Tuning a minibinder against a T-box protein

The starting design was a 90-residue minibinder that laid one strand and one helix against a T-box domain-containing protein from Bilateria. All structures and outcomes described here were computed rather than measured, so they are plausible but unverified.

Target sequence: MFPTVRVSFSGVQPDARYIVLLDIVPVDNKRYRYAYHRSSWLVAGKADPPSPARLYAHPDCPFTGDQLRKQVVSFEKVKLTNNEMDKQGHIVLNSMHKYQPRIHLVKRRHNAPNVPVNDLEAEQFRTYVFPETVFTAVTAYQNQLVSAREQISRM

Starting design: EIHVKLRVEIDLDAKKASEEEIQQGVDFIRNFILAYPDGPEREELLDLLEQFVNSKDKEEKKKLFIKLIDKVRKRAKELGKDIRIKVKNF

Predicted starting complex, target first:
Amino acid sequence: MFPTVRVSFSGVQPDARYIVLLDIVPVDNKRYRYAYHRSSWLVAGKADPPSPARLYAHPDCPFTGDQLRKQVVSFEKVKLTNNEMDKQGHIVLNSMHKYQPRIHLVKRRHNAPNVPVNDLEAEQFRTYVFPETVFTAVTAYQNQLVSAREQISRM
Amino acid sequence: EIHVKLRVEIDLDAKKASEEEIQQGVDFIRNFILAYPDGPEREELLDLLEQFVNSKDKEEKKKLFIKLIDKVRKRAKELGKDIRIKVKNF
């Protein structure tokens, strides 16, 4: 119900190896509420403490540059949660907070081992930001006993 | 030089979506319009969006939405972006 982020790349080196990552970062230090009679978001206070940042690597990585040129990289399978105790590897967000998705393209070094990216600053990378994808995370309404605390929103 | 093309998809079921989820879609459209250069085209789109938001007639909202989305898709194509908005049960 909110934007599914998909990206395509051109100008990459065809024989190079790439990792495509997603993270979702707070936009501001505010907590919001939805005012139904105004159909708008209102500031309700200071942001809750953010969850630790998580880099989500696209499951089809690594890509060759040739593969990247020929396909659309979709993050439709990413799961979001407000459960700080999540062990499923979902991205943890605070409900009613405003977030910016970011796309990171990592070019693997020639001789790099095939291991996960844990620290972007240790890599050769570029970050792409699309302001139109800013969103306010919401709790997806489901069955009253099961899901209100487990899902912030669909991505 | 590396170029990245954004392809965003919004899939909305108007019958099942909460007002908050609908507002997320509106926010996306507003953010996209605000990325336009200042000028008559941006003002026209902002006016159209406000008409849509403030309309209380279901058929009028549908017509405004269709017009709004068509203009957004046209502009996105000019900017090299692919924006897909699917709304069912409107």

The binder's first strand paired with the target's backbone from Thr4 to Ser10, setting its own Ile2, Val4 and Leu6 against a largely hydrophobic surface. Its first helix ran from the target's aromatic patch of Tyr34, Tyr36 and Trp41 toward target Glu132, which formed a salt bridge with binder Lys81. Each variant was built on and compared with the template, meaning the best design so far. Mutations always refer to the binder.

1. Ile2→Thr/Val4→Ser changed two strand residues: Ile2 lay against target Val12 and Leu105, and Val4 against target Val7, Phe9, Tyr128 and Phe130. The variant was predicted to bind far less strongly. Thr2 made backbone hydrogen bonds to target Arg126 and Tyr128, while Ser4 kept only Phe9 and Tyr128. Small polar groups probably covered this greasy surface poorly.

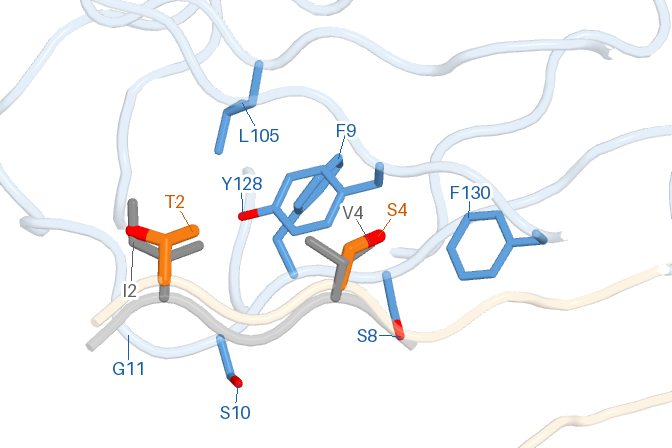
Ile2→Thr/Val4→Ser, with old side chains in gray, new ones in orange, and target residues including Phe9, Leu105 and Tyr128 in blue. Here and below, any dashes link polar atoms that lie close in one sampled model; the text goes by what most predictions agree on, which may be fewer bonds.

2. Ile2→Lys put a charge where isoleucine had met target Val12 and Leu105. It behaved in the model as a compromised binder. The pose shifted, and Lys2 merely grazed target Ser10, suggesting that this position needed its hydrophobic contacts.

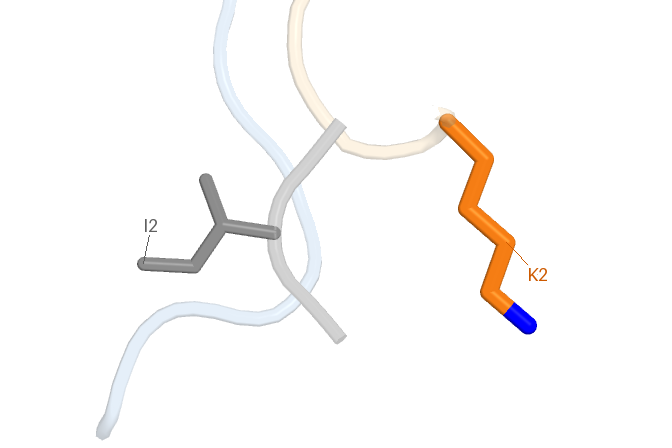
Ile2→Lys, with the old binder laid onto the new pose.

3. Val4→Met lengthened the side chain nestled among target Val7, Phe9, Tyr128 and Phe130. Predicted affinity held steady. Methionine kept those partners and reached target Ile103 as the binder shifted, so the site apparently accepted a longer nonpolar residue without rewarding it.

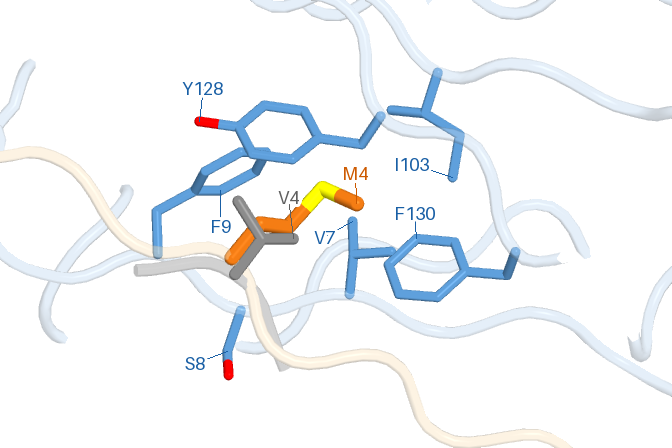
Val4→Met among target Val7, Phe9, Ile103, Tyr128 and Phe130.

4. Glu9→Tyr/Lys81→Leu replaced a residue paired with the backbone of target Thr4 and the lysine that bridged to target Glu132. The variant was expected to bind much less strongly. It could not be placed reliably on the target. Losing the salt bridge was a plausible cause, though the tyrosine may also have mattered.

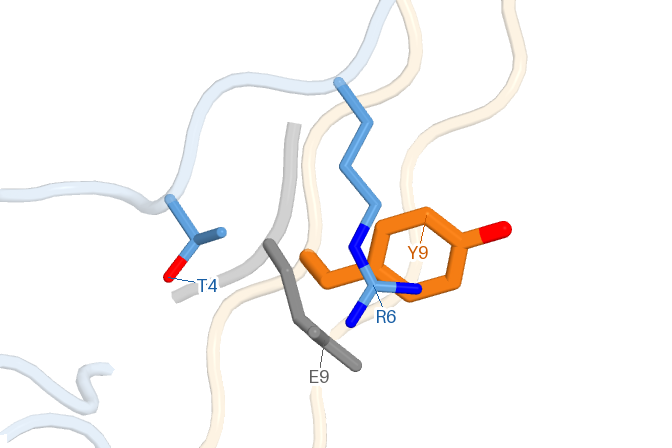
Glu9→Tyr beside target Thr4 and Arg6.

5. Arg7→Pro/Glu9→Trp altered residues whose backbones bonded to target Arg6 and Thr4, respectively. The variant was modelled as a severely compromised binder. Both new residues touched target Arg6, but those backbone bonds were gone. Proline has no amide hydrogen to donate and may have disrupted the strand pairing, although its effect was not isolated.

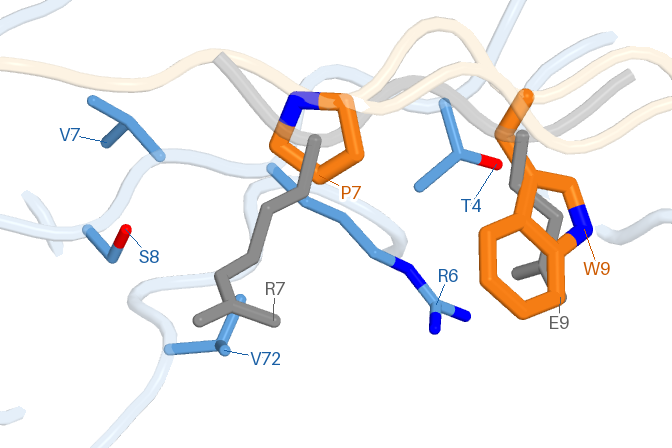
Arg7→Pro/Glu9→Trp near target Thr4, Arg6 and Val7.

6. Asp27→Phe swapped a hydrogen-bond partner of target Trp41 for an aromatic ring. Computed affinity declined. The ring rested against Trp41, but the binder moved and its strand lost hydrogen bonds to target Ser8 and Thr4. The added bulk seemingly cost more than it gained.

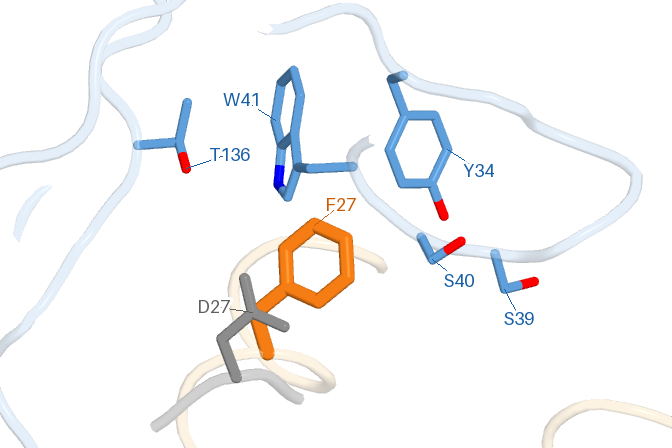
Asp27→Phe near target Tyr34, Trp41 and Thr136.

7. His3→Glu changed a residue that paired with target Ser10 through its backbone. The variant was predicted to bind about as strongly as the template. The pairing survived, probably because it asked little of the side chain, although binder Arg7 lost its hydrogen bond to target Ser8.

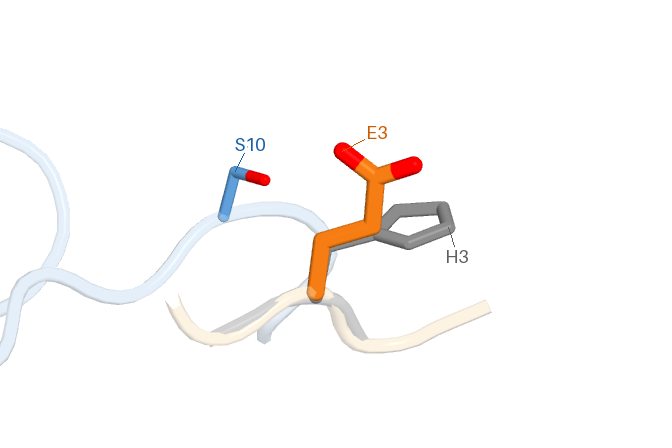
His3→Glu beside target Ser10.

8. Asp27→Tyr/Phe32→Lys replaced the aspartate bonded to target Trp41 and a phenylalanine that brushed target Glu132. In the model it behaved as a badly compromised binder. No dependable pose emerged, so contacts could not explain the result. A ring at position 27 may again have fitted poorly, or Lys32 may have unsettled the binder's own packing.

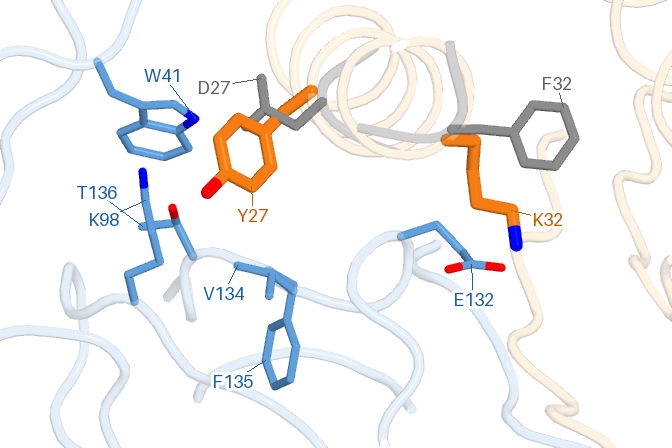
Asp27→Tyr/Phe32→Lys laid onto the template's pose, near target Trp41, Glu132 and Phe135.

9. Arg7→Tyr/Leu68→Ile combined a strand position touching target Arg6, Ser8 and Val72 with a third-helix position that had no lasting target contact. Predicted affinity improved greatly, and this variant became the template. Tyr7 kept the arginine's hydrogen bonds and packing while also lying against target Val7 and Ser8. The pose shifted, bringing binder Phe28 against target Thr133 and binder Phe32 against target Glu132. A neutral ring plausibly suited the neighborhood of target Arg6 better than another positive charge, but Ile68 may share the credit.

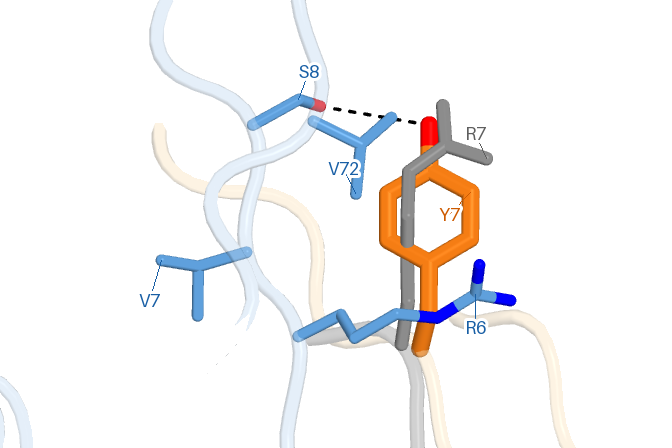
Arg7→Tyr with target Arg6, Val7, Ser8 and Val72.

10. Glu9→Asp/Glu44→Met changed one glutamate that now only skimmed target Thr4 and Arg6, and another, in the second helix, with no regular target partner. The variant was expected to bind less strongly. Asp9 gained a backbone bond to Thr4 and a salt bridge to Arg6. However, binder Asn31 and Tyr36 lost hydrogen bonds to target Val134 and Glu132, which perhaps outweighed those gains.

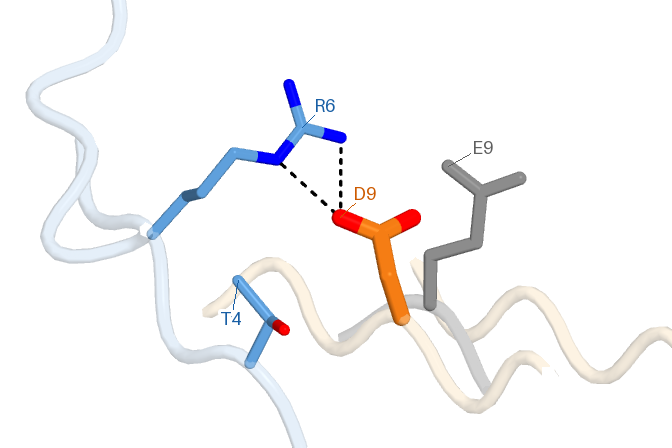
Glu9→Asp from the double variant, beside target Thr4 and Arg6.

11. Glu9→Asp alone shortened the same lightly engaged side chain. It behaved in the model as a binder equivalent to the template. Asp9 again bonded to target Thr4 and Arg6, with a shift in pose but no net benefit. This suggested that Met44, alone or in combination, caused the previous decline.

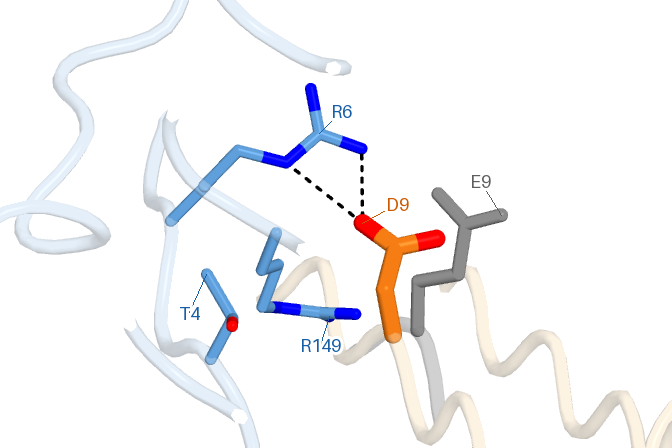
Glu9→Asp with target Thr4, Arg6 and Arg149.

12. Glu19→Pro altered a residue early in the first helix that leaned on target Tyr34 and Tyr36. Computed affinity improved, and the variant became the new template. Proline touched the same tyrosines in a shifted pose. Its ring may have suited their aromatic faces better than a charged side chain, or steadied the start of the helix.

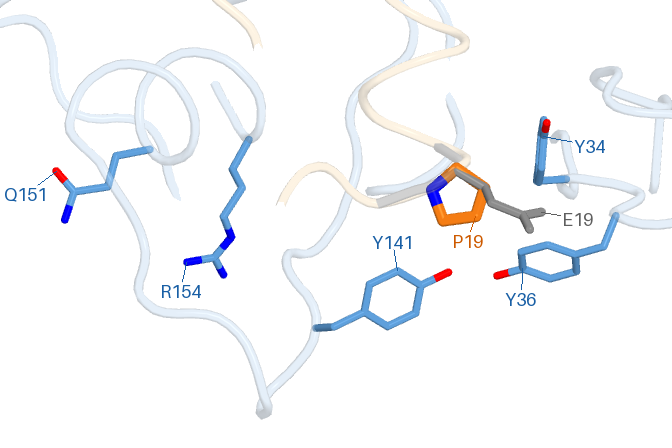
Glu19→Pro near target Tyr34, Tyr36 and Tyr141.

13. Glu21→Met/Lys81→Ser replaced a helix residue that grazed target Gln144 and the lysine paired with target Glu132. The variant was predicted to bind far less strongly. Met21 only brushed target Val138, Ser81 made no stable contact, and binder Tyr36 also lost its bond to Glu132. As in variant 4, removing the salt bridge was a likely cause but was not tested alone.

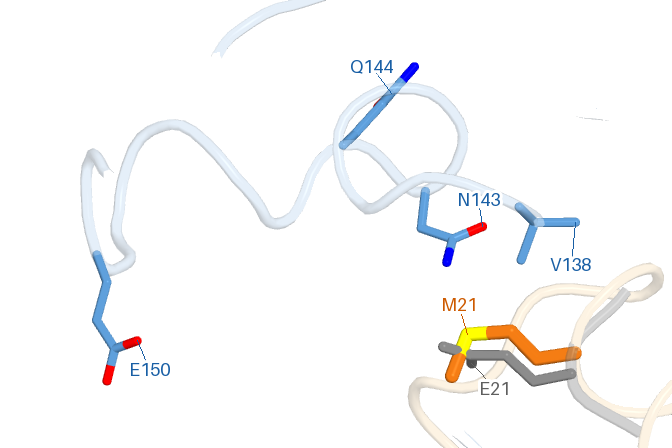
Glu21→Met near target Val138, Asn143 and Gln144.

14. Gln23→Tyr/Phe32→Lys changed two helix residues, the first resting on target Tyr34 and Trp41, the second on target Glu132. The variant was modelled as a much poorer binder. Lys32 still touched Glu132, but the pose shifted, Tyr23 lost Trp41, and binder Pro19 left both target tyrosines. The larger Tyr23 may have displaced the helix, though Lys32, shared with variant 8, was also suspect.

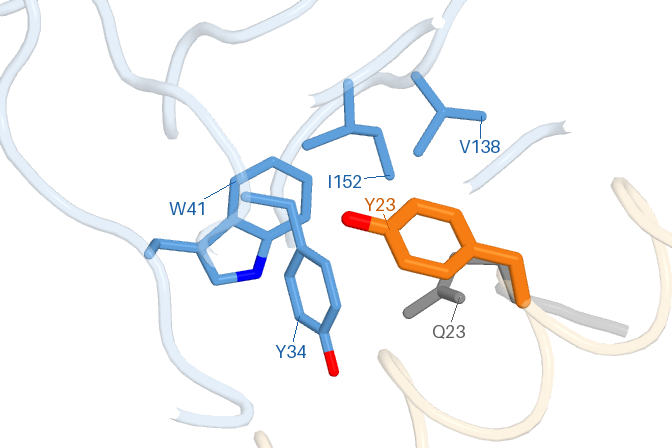
Gln23→Tyr near target Tyr34, Trp41 and Val138, with the old binder laid onto the new pose.

15. Glu9→Asp/Gln24→Asn shortened Glu9, now without a steady partner, and Gln24, which touched target Phe2 and Val138 and bonded to the backbone of target Thr136. Predicted affinity was essentially unchanged. Asp9 again engaged target Thr4 and Arg6. Asn24 lost Val138 but kept Phe2 and the hydrogen bond, so a shorter amide seemed adequate.

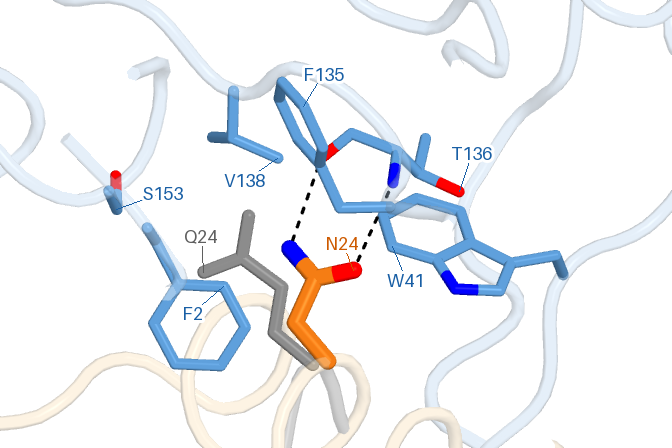
Gln24→Asn with target Phe2, Thr136 and Val138.

16. His3→Tyr/Gln24→Val changed the backbone partner of target Ser10 and the amide bonded to target Thr136. The variant was expected to bind much less strongly. Tyr3 preserved the strand pairing, while Val24 touched target Met1 and Val138 but could not make the amide's hydrogen bond. That loss was the likelier cause, though an effect of Tyr3 could not be excluded.

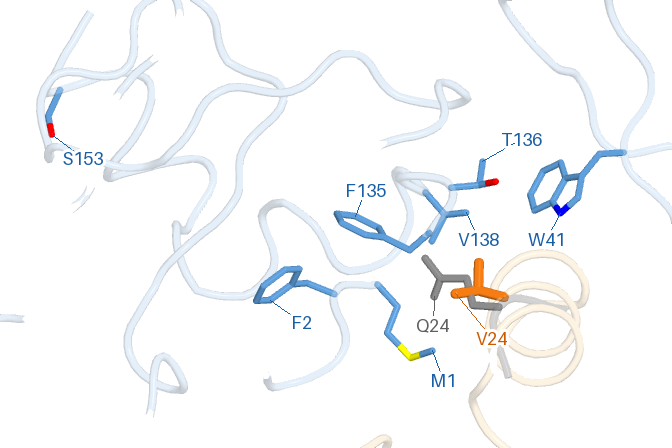
Gln24→Val with target Met1, Phe2, Thr136 and Val138.

17. Lys16→Asp/Pro19→Glu reversed the charge of a loop residue with no lasting target contact and restored glutamate where proline met target Tyr34 and Tyr36. It behaved in the model as a severely compromised binder. Glu19 kept only target Tyr36, and binder Ala35 and Tyr36 lost links to target Pro131 and Glu132. Giving up proline probably explained part of the drop, and Asp16 may have added to it.

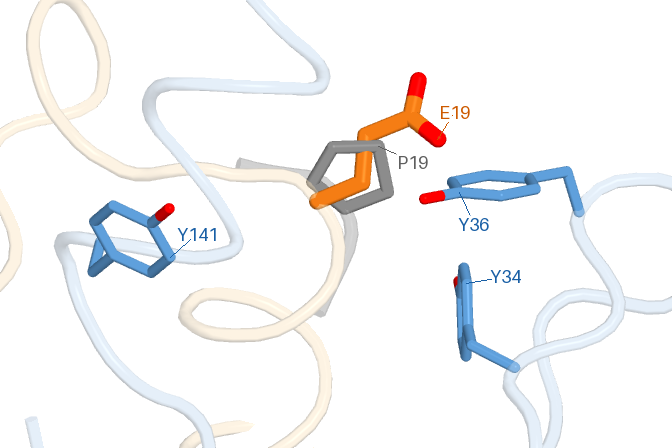
Pro19→Glu near target Tyr34, Tyr36 and Tyr141.

18. Glu1→Gly removed the side chain of the binder's first residue, which lightly touched target Ser10 and Gly11. Computed affinity held steady. Glycine made the same glancing contacts, suggesting that the glutamate contributed little.

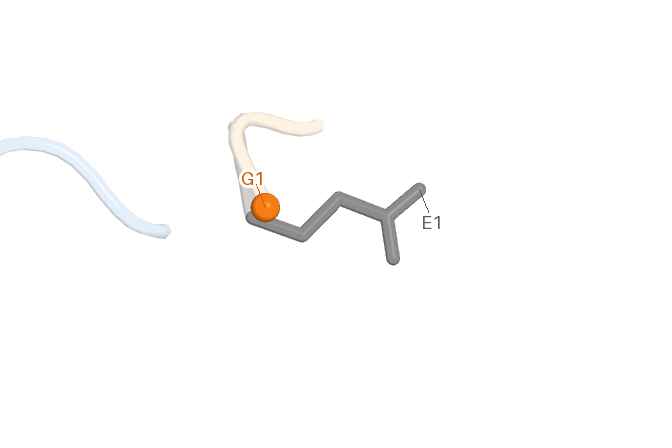
A close-up of Glu1→Gly.

The best design overall was variant 12, carrying Arg7→Tyr/Glu19→Pro/Leu68→Ile. It was predicted to bind far better than the starting design, with a confidently modelled interface.

Final design: EIHVKLYVEIDLDAKKASPEEIQQGVDFIRNFILAYPDGPEREELLDLLEQFVNSKDKEEKKKLFIKIIDKVRKRAKELGKDIRIKVKNF

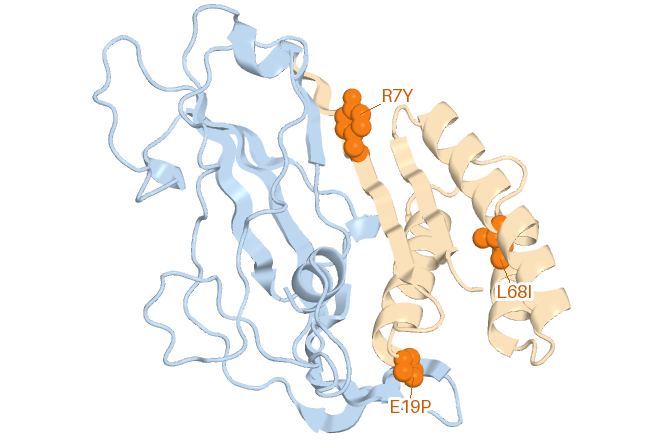
The final complex, with the target in pale blue, the binder in pale orange, and side chains that differ from the start as orange spheres.

For this target, the predictions favored a binder strand that paired through its backbone at positions 3, 5 and 7. They preferred nonpolar side chains at positions 2 and 4, covering the surface around target Phe9, Leu105 and Phe130. Tyrosine at position 7, tested only alongside Ile68, looked well suited to target Arg6 and Val72.

Along the helix, they favored Pro19, Glu20 and Gln23 against the target's aromatic patch, an amide at position 24 to bond with target Thr136, and Asp27 to bond with target Trp41. Binder Phe28, Asn31, Phe32, Tyr36 and Lys81 surrounded target Glu132 with packing, a hydrogen bond and an opposite charge.

The predictions argued against lysine at position 2 and an aromatic ring at 27. With less certainty, because the mutations came in pairs, they also disfavored serine at 4, proline at 7, tyrosine at 23, valine at 24, lysine at 32, methionine at 44 and the loss of Lys81. Extra contacts alone, such as those of Met4 or Asp9, brought no predicted gain.